Target, a nucleoside monophosphate kinase from Vibrio: MKMIIIGPPGSGKGTQAQVIEHTLGITQISTGDLLRAECQQPTPQAKAIKETIAKGKLIDDDIVLSLLAKRLAQPDCQSGYLLDGFPRTVEQAQALHQAGINIDTIVVLNVPDACIIERLSGRRIHPASGRSYHLVYNPPQRSGVDDVTGEPLQQRIDDNPDTVVKRLAVYQHITSQVLSYYQQSVFSQQTKLIQIEVQDWMLKEDVSALIFEQLSPASETSLPA

Starting minibinder: SEEEKEERAYDLLVHFVRFLLGEEDSEEGIAKFKEKLSEVAEEFGLSEDELEEKMYEFLLKSDFSSAFSLDELADRFVEFLQ

Modelled complex:
Amino acid sequence: MKMIIIGPPGSGKGTQAQVIEHTLGITQISTGDLLRAECQQPTPQAKAIKETIAKGKLIDDDIVLSLLAKRLAQPDCQSGYLLDGFPRTVEQAQALHQAGINIDTIVVLNVPDACIIERLSGRRIHPASGRSYHLVYNPPQRSGVDDVTGEPLQQRIDDNPDTVVKRLAVYQHITSQVLSYYQQSVFSQQTKLIQIEVQDWMLKEDVSALIFEQLSPASETSLPA
Amino acid sequence: SEEEKEERAYDLLVHFVRFLLGEEDSEEGIAKFKEKLSEVAEEFGLSEDELEEKMYEFLLKSDFSSAFSLDELADRFVEFLQ
């Protein structure tokens, strides 16, 4: 199974990607992980990537696609894979298709804006580890500190409610075009679109159950009307 | 120079988009973003808050339905600021 997972910040996309990877035995591939792994190589390309990142510039899509193609050729990707973080634009989606990287399933997490706002505004992170907490739904054992290191937790500057509304608007504006690209007739018979309507009462297990229910061959359908 | 000013505005917008899409959320990435925001704001005679609001406005008005790269989008952003 060759999958893409799509969801806004705060949708639980990362959690669901891990569940899918574990349950289906497919490999999760993120562009961030690809770039980090390449940066550890003793190659001229690795040095060039490090310099580009240090300048705060985007890595060329051709480089990202080359790294992705190389990664997908590995034995652990032969039973399938889950792409996270790529494609993010129509241009990137076209480049995947032109590179012969086929996608048979797209999972979209649709979460109400109010739920996202609550999840992000209550989120606290430990920057060094990437561990994430929520003041209500997943609090740290001790207020304001990471459970493992005891180091202070931070709220991202863009997690306040007013900023989150603007972030979601921009996210939806950009992402809707990628979804429209995959809904074109050229993909409608080869790519299954699974849309999950996440509610604020759902646990991560409830969301996972809905995803796997729709992955069943008995529930295969054309794109929603 | 005018070219360097435009390149910094470009780099800022690209970094902002990646940040909004859930990338570059490390402490180091956030610090670099704030540094770029301050530099570009000063160069265009804006406050940091004004520049940030212009970035949101620009992105919400932008058309992503065609094969626009982030680079092309950033070039249009520089024009929008002027």

Nothing was measured in a laboratory: every structure and every effect described here was computed.

## Variant 1: positions 15 and 23

The starting design, serving as the template, received His15Met and Glu23Gln. His15, in the binder's first helix, had no steady partner, while Glu23, in the following loop, formed a salt bridge with the target's Arg88.

Predicted binding was essentially unchanged, and neither substitution was kept. Met15 lay against the target's Gly56, and Gln23 still packed against Arg88. Either the salt bridge contributed little or the new packing offset its loss.

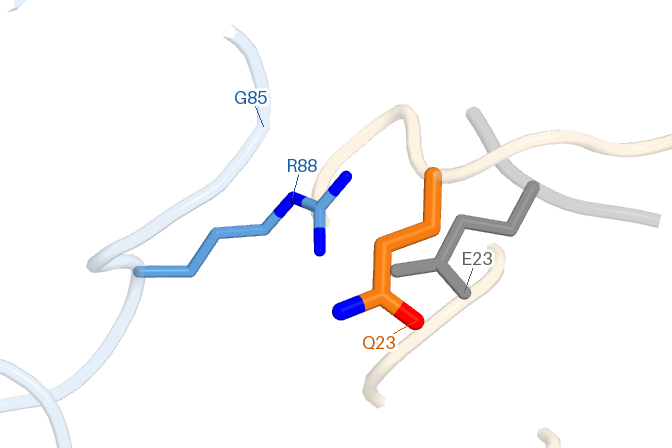
Glu23Gln beside the target's Gly85 and Arg88, with the old side chain in gray, the new one in orange and target residues in blue. Dashes in these pictures mark polar contacts in a single prediction; the discussion ignores those that don't recur across predictions.

## Variant 2: position 7

Glu7Arg reversed the charge of a first-helix residue that had formed a salt bridge with the target's Lys57.

The predicted effect was neutral, so the template stood. Arg7 packed against Lys57 despite their like charges. Tolerance of this reversal suggested that the original pairing mattered little.

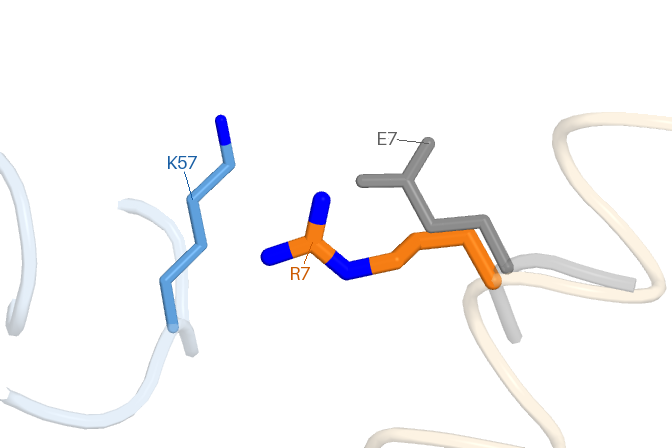
Glu7Arg and the target's Lys57.

## Variant 3: position 14

Val14Ile enlarged a first-helix side chain that rested on Leu58, in a target loop.

The variant was neither a better nor a poorer predicted binder and was set aside. Ile14 touched the same leucine, so its extra methylene group apparently fitted without adding anything useful.

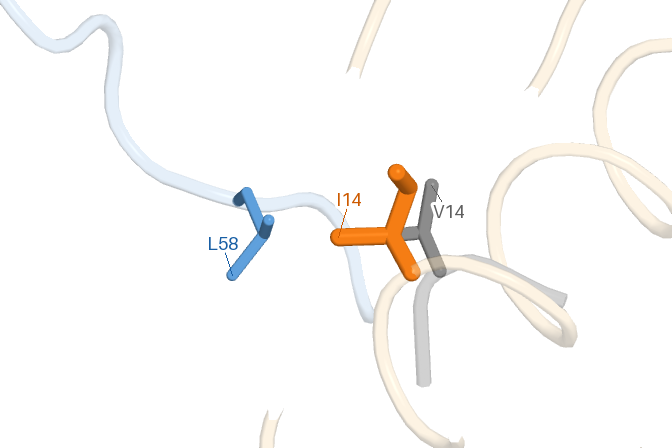
Val14Ile and the target's Leu58.

## Variant 4: positions 17, 19 and 23

Val17Tyr, Phe19Leu and Glu23Leu were made together. In the first helix, Val17 had no consistent target contact and Phe19 packed against the target's Arg156 and Asp158. Glu23 paired with Arg88 on the target.

The combination was predicted to destabilize the complex and was dropped. The binder could not be placed reliably, leaving no new contacts to interpret. A bulky tyrosine might have disturbed the binder's own packing, or leucine might have suited the polar surroundings of Arg88 poorly, but no substitution could be singled out.

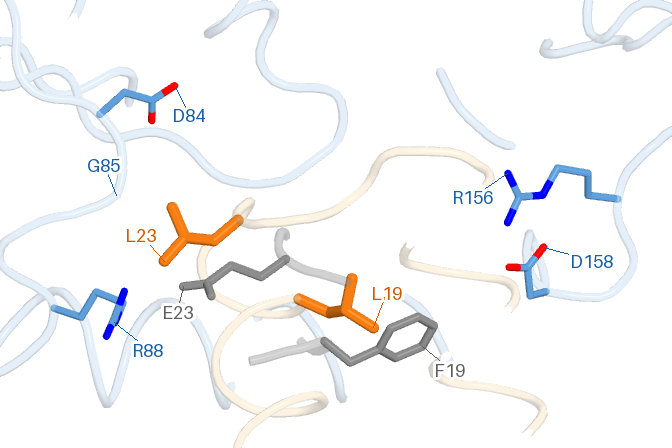
Glu23Leu and Phe19Leu with the target's Asp84, Gly85, Arg88, Arg156 and Asp158.

## Variant 5: positions 23, 34 and 67

This variant combined Glu23Pro, Lys34Tyr and Ala67Phe. Glu23 held its salt bridge to the target's Arg88. Lys34, in the second helix, grazed the target's Ile157, and Ala67, in a loop, brushed its Glu91 and Gln94.

There was no clear predicted gain or loss, and the template was retained. Tyr34 packed against Ile157 and Asp158, Pro23 hardly reached Arg88, and Phe67 found no stable partner. Elsewhere, binder Arg18 hydrogen-bonded to the backbone of target Lys57 and binder Phe19 met Arg167, while binder Glu27 left Pro127. These shifts may have cancelled out.

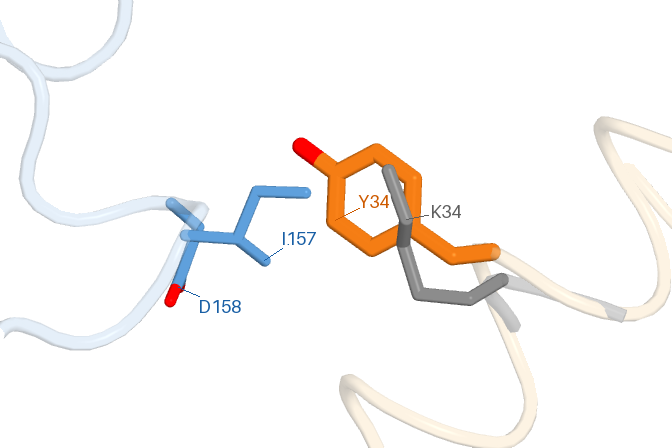
Lys34Tyr near the target's Ile157 and Asp158, with the old binder laid onto the new pose.

## Variant 6: positions 20, 53 and 62

The substitutions were Leu20Ile, Glu53Lys and Ser62Asn. Leu20, in the first helix, packed against Arg167 and Val170 on a target helix. Glu53, in the third helix, formed a salt bridge with the target's Lys166, and the loop backbone at Ser62 hydrogen-bonded to its His173.

Predicted binding stayed level, and none was carried forward. Ile20 additionally reached the target's Tyr171, as did binder Leu21, and Asn62 kept the backbone bond. Lys53 had no lasting contact, as might be expected of one lysine facing another. Better packing may have been offset by the lost salt bridge.

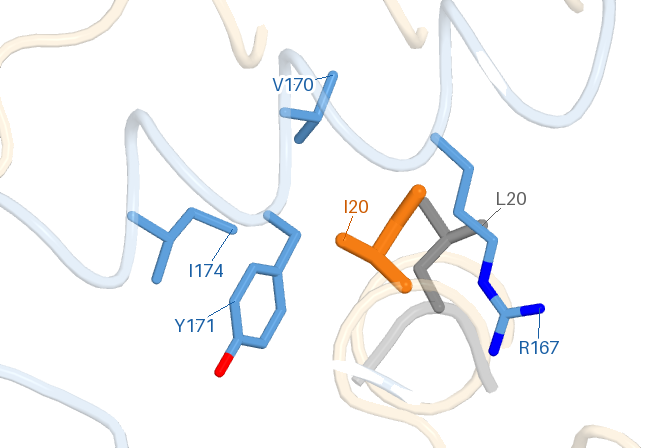
Leu20Ile with the target's Arg167, Val170, Tyr171 and Ile174.

## Variant 7: positions 10 and 29

Tyr10Phe in the first helix was paired with Gly29Phe in the second. Neither original residue touched the target consistently.

The pair had no appreciable predicted effect and was not adopted. Phe10 settled against the target's Leu58, and binder Leu21 reached Tyr171, but Phe29 stayed out of steady contact. Leu58 was already covered by binder Val14, Arg18 and Leu70, so another nonpolar neighbor probably had little to add.

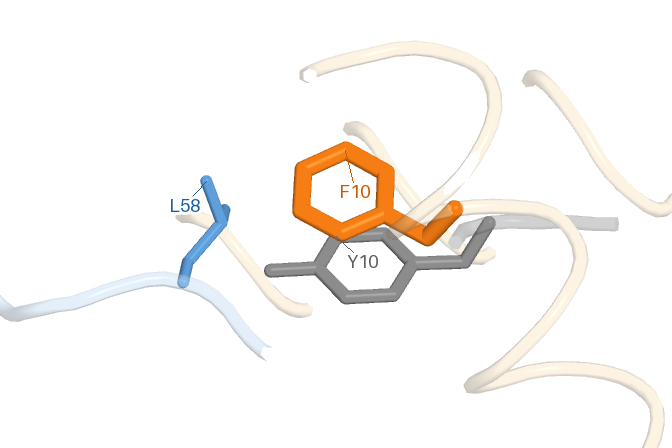
Tyr10Phe and the target's Leu58.

## Variant 8: positions 21 and 25

Leu21Ile and Asp25Met were introduced. Leu21, at the end of the first helix, packed against the target's Arg88 and Ile174 and hydrogen-bonded to Arg88 through its backbone. Asp25, in the adjoining loop, formed a salt bridge with the target's Arg156.

The complex was predicted to be about as stable as before, so the template remained. Ile21 kept the packing without the hydrogen bond, and Met25 bonded to Arg156 through its backbone. The salt bridge therefore looked replaceable.

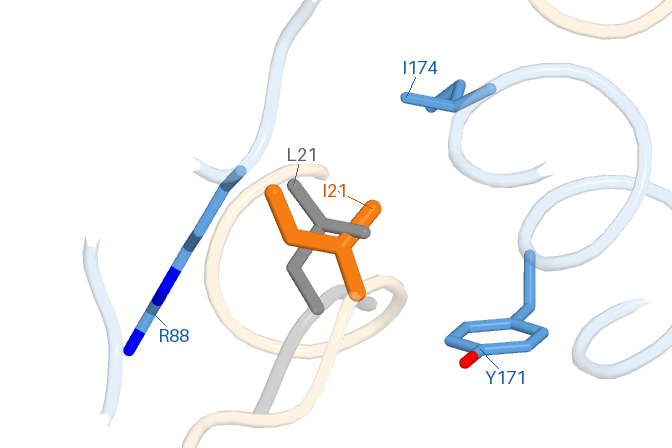
Leu21Ile among the target's Arg88, Tyr171 and Ile174.

## Variant 9: positions 19 and 27

Phe19Met removed the ring lying against the target's Arg156 and Asp158. Glu27Arg changed a second-helix residue that rested on Pro127, in a target loop.

The predicted outcome matched the template, and both were left behind. Met19 only skimmed the target's Arg167, whereas Arg27 packed against Pro127 and Ala128 and hydrogen-bonded to the Pro127 backbone. Closer contact at one position may have compensated for looser contact at the other.

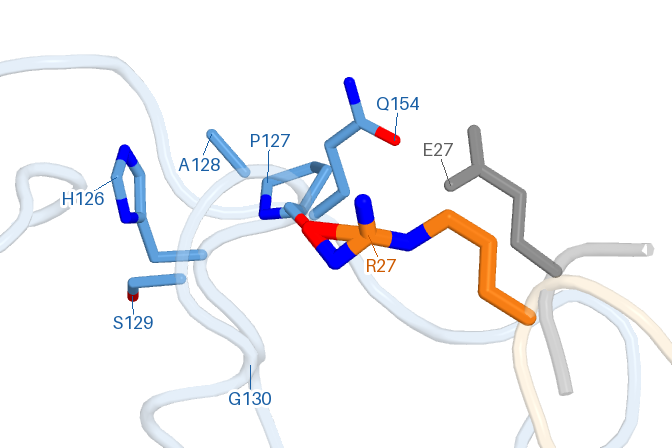
Glu27Arg beside the target's loop from His126 to Gly130, and Gln154.

## Variant 10: positions 7, 23 and 27

Glu7Gln, Glu23Tyr and Glu27Tyr replaced three binder glutamates. Glu7 and Glu23 had formed salt bridges with the target's Lys57 and Arg88, respectively, and Glu27 had leaned on its Pro127.

This was a better predicted binder and became the template, with all three substitutions. Gln7 made no steady contact. Tyr23 packed against the target's Leu35 and hydrogen-bonded to Gln92, while Tyr27 lay against Pro127 and Gln154. Aromatic rings offer broad surfaces for packing, which plausibly outweighed the lost charge pairs, although this variant could not apportion the credit.

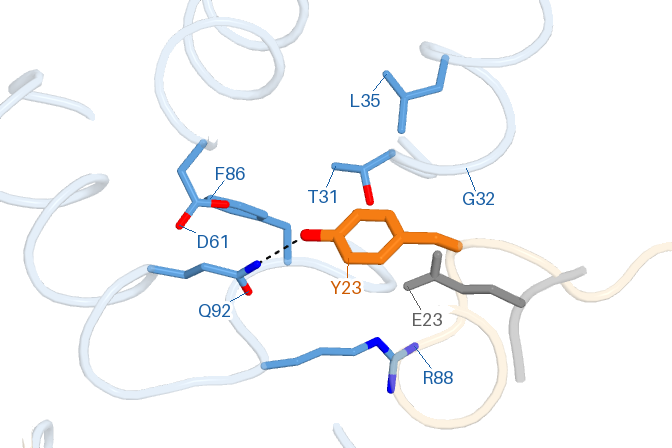
Glu23Tyr with nearby target residues, including Leu35, Arg88 and Gln92.

## Variant 11: position 52

Glu52Tyr altered a third-helix residue that made only glancing contact with the target's Thr163.

The predicted effect was negative, and Glu52 stayed. No dependable arrangement of the complex emerged, so contacts could not explain the result. Possibly the ring was too bulky, or the negative charge had been useful near the target's Lys166 and Arg167.

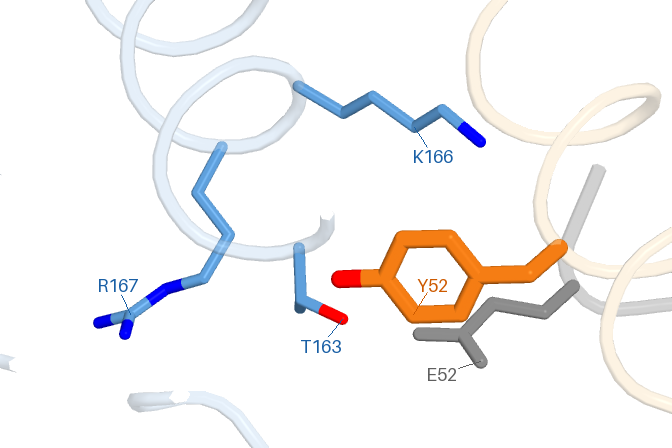
Glu52Tyr near the target's Thr163, Lys166 and Arg167.

## Variant 12: positions 21, 25 and 60

Leu21Ile was combined with Asp25Glu and Leu60Ala. Leu21 had contacted the target's Arg88 and Ile174, and Asp25 had paired with its Arg156. Leu60, in the third helix, had packed against the target's Ala169 and Val170, with a backbone hydrogen bond to His173.

The result was a predicted loss, and the template was kept. The binder's position was too uncertain to assign contacts. Since Leu21Ile and a different replacement of Asp25 had been tolerated on the earlier template, trimming the hydrophobic Leu60 was a plausible cause, though it was never tested alone.

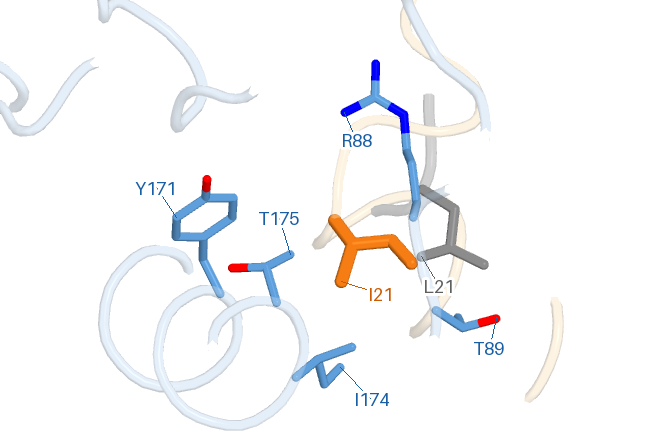
Leu21Ile with the target's Arg88, Thr89, Tyr171, Ile174 and Thr175.

## Variant 13: positions 23 and 62

Tyr23Gln and Ser62Glu changed two binder loops. Tyr23 had packed against the target's Leu35 and hydrogen-bonded to Gln92, while the Ser62 backbone had bonded to its His173.

Together they were predicted to stabilize the complex, and both entered the template. Gln23 kept the Gln92 bond, added one to the backbone of target Gly85 and packed against Arg88. Glu62 preserved the His173 bond. Binder Arg18 gained a salt bridge with Asp61 and binder Lys36 a bond to the Gly56 backbone, while the binder lost its Leu21 bond to Arg88, Asp25 bridge to Arg156 and Leu70 contact with Leu58.

An amide, able to donate and accept hydrogen bonds, seemed well matched to this polar site. However, Gln23 had brought no gain in variant 1, so the surrounding sequence or Glu62 may have mattered too.

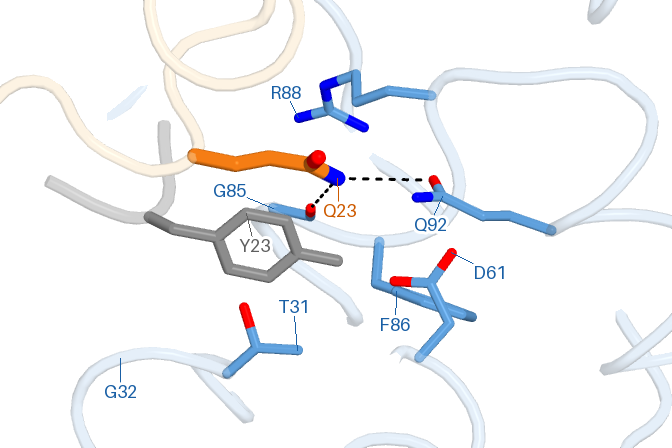
Tyr23Gln with nearby target residues, including Gly85, Arg88 and Gln92.

## Variant 14: positions 62 and 67

Glu62Thr and Ala67Gly both lay in the loop after the third helix. The Glu62 backbone had bonded to the target's His173, and Ala67 had lightly touched its Val90 and Gln94.

The variant was a poorer predicted binder and was discarded. Thr62 retained the backbone bond, Gly67 grazed the target's Val90 and Glu91, and binder Gln23 stopped packing against Arg88. These small changes explained little. Glycine may have loosened the loop, or the glutamate's charge may have been missed.

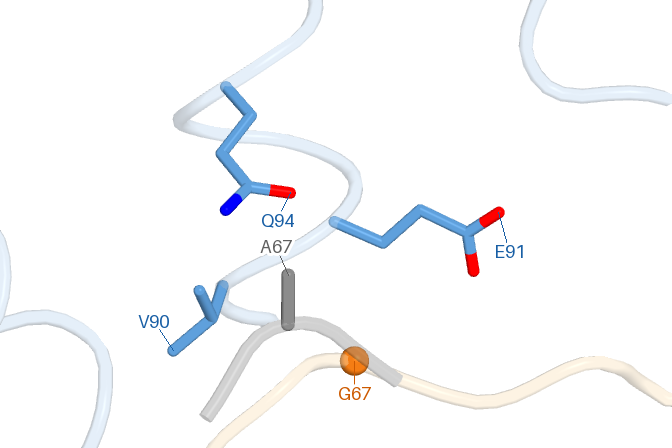
Ala67Gly near the target's Val90, Glu91 and Gln94.

## Variant 15: position 20

Leu20Ile was made alone, at the first-helix position that packed against the target's Arg167 and Val170.

It gave a predicted gain and was carried into the template. Ile20 kept both contacts and added the target's Tyr171, although binder Tyr56 lost touch with Arg167. Branching closer to the backbone probably fitted this helical surface better. The same Tyr171 contact had appeared in variant 6, where the accompanying substitutions or the different template may have masked a benefit.

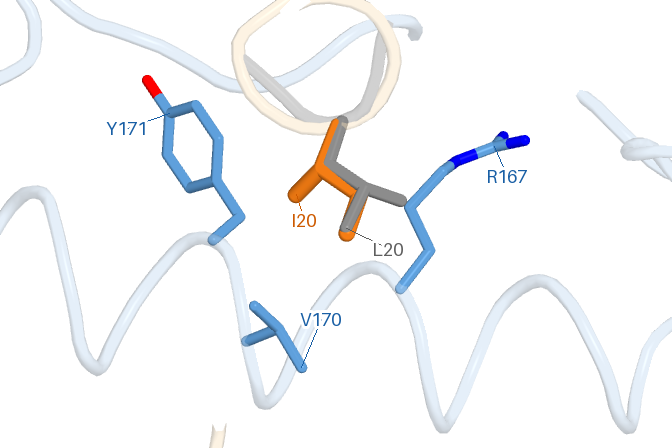
Leu20Ile against the target's Arg167, Val170 and Tyr171.

## Variant 16: positions 24 and 27

Glu24Ile was paired with Tyr27Glu. Glu24, in the loop after the first helix, had packed against the target's Leu58. Tyr27 had covered the target's Ile125 and Pro127 and hydrogen-bonded to Gln154.

The predicted loss was large, and neither was kept. Ile24 scarcely reached Leu58, and Glu27 retained only Ile125. Binder Asp25 regained its salt bridge with Arg156, but binder Ile30 came away from Ile157. Weakened packing on separate target patches was the likely cause.

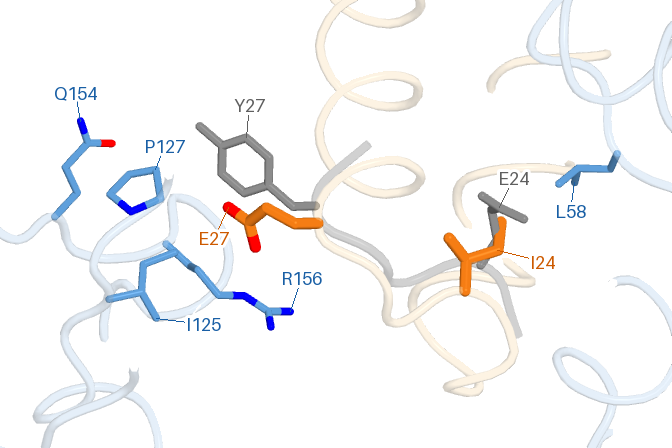
Tyr27Glu and Glu24Ile with the target's Leu58, Ile125, Pro127, Gln154 and Arg156.

## Variant 17: position 27

Tyr27Glu alone restored the starting residue, removing the ring that contacted the target's Ile125, Pro127 and Gln154.

Its predicted effect was negative, so Tyr27 remained. Glu27 merely brushed the target's Ile125 and Arg156. Binder Tyr56 regained contact with Arg167, while binder Leu59 lost its backbone bond to His173. This isolated an advantage of tyrosine over glutamate, probably from its ring packing and hydrogen bond. The loss was smaller than in variant 16, implying that Glu24Ile had added to the damage there.

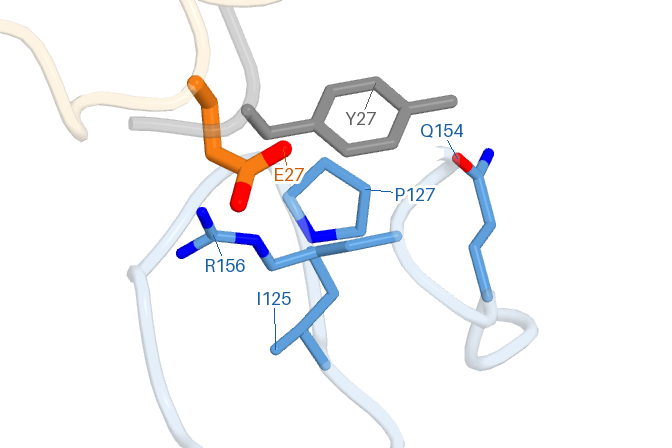
Tyr27Glu with the target's Ile125, Pro127, Gln154 and Arg156.

## What the predictions favor

The best design was variant 15, carrying Glu7Gln, Leu20Ile, Glu23Gln, Glu27Tyr and Ser62Glu. It was a far better predicted binder than the starting design, with a confidently modelled interface.

Final sequence: SEEEKEQRAYDLLVHFVRFILGQEDSYEGIAKFKEKLSEVAEEFGLSEDELEEKMYEFLLKEDFSSAFSLDELADRFVEFLQ

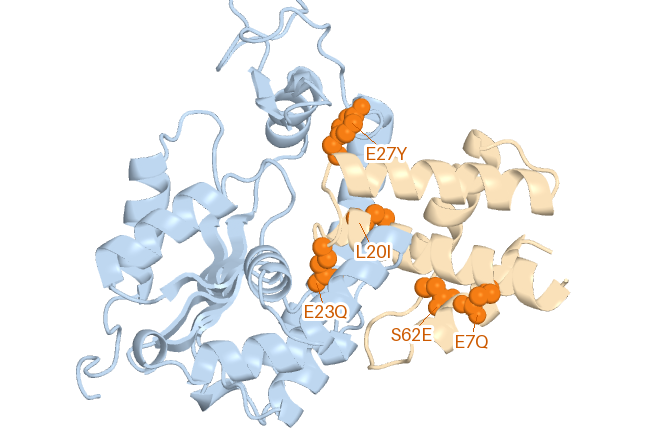
The final complex, with the target in pale blue, the binder in pale orange and side chains that differ from the start as orange spheres.

The predictions favored hydrophobic coverage of the target's helical surface from Lys166 to Gln177, supplied by binder Phe19, Ile20, Leu21, Tyr56, Leu59, Leu60 and Phe64. Binder Glu53 paired with Lys166, and the backbone at positions 59, 60 and 62 bonded to His173. On the target's Leu58, binder Val14, His15, Arg18 and Glu24 provided packing, and added bulk at position 14 brought no benefit.

The best-supported choices were isoleucine at binder position 20, reaching Tyr171, and tyrosine at 27, spanning Ile125, Pro127 and Gln154. A neutral hydrogen-bonding side chain at 23 appeared to suit the target's Gly85, Arg88 and Gln92, although its benefit was never isolated. The starting salt bridges from binder positions 7, 23 and 25 seemed dispensable.

The predictions argued against glutamate at binder position 27 and tyrosine at 52. With less certainty, because they came only in combinations, they also disfavored isoleucine at 24, shrinking Leu60, threonine at 62 with glycine at 67, and tyrosine at 17 with leucines at 19 and 23.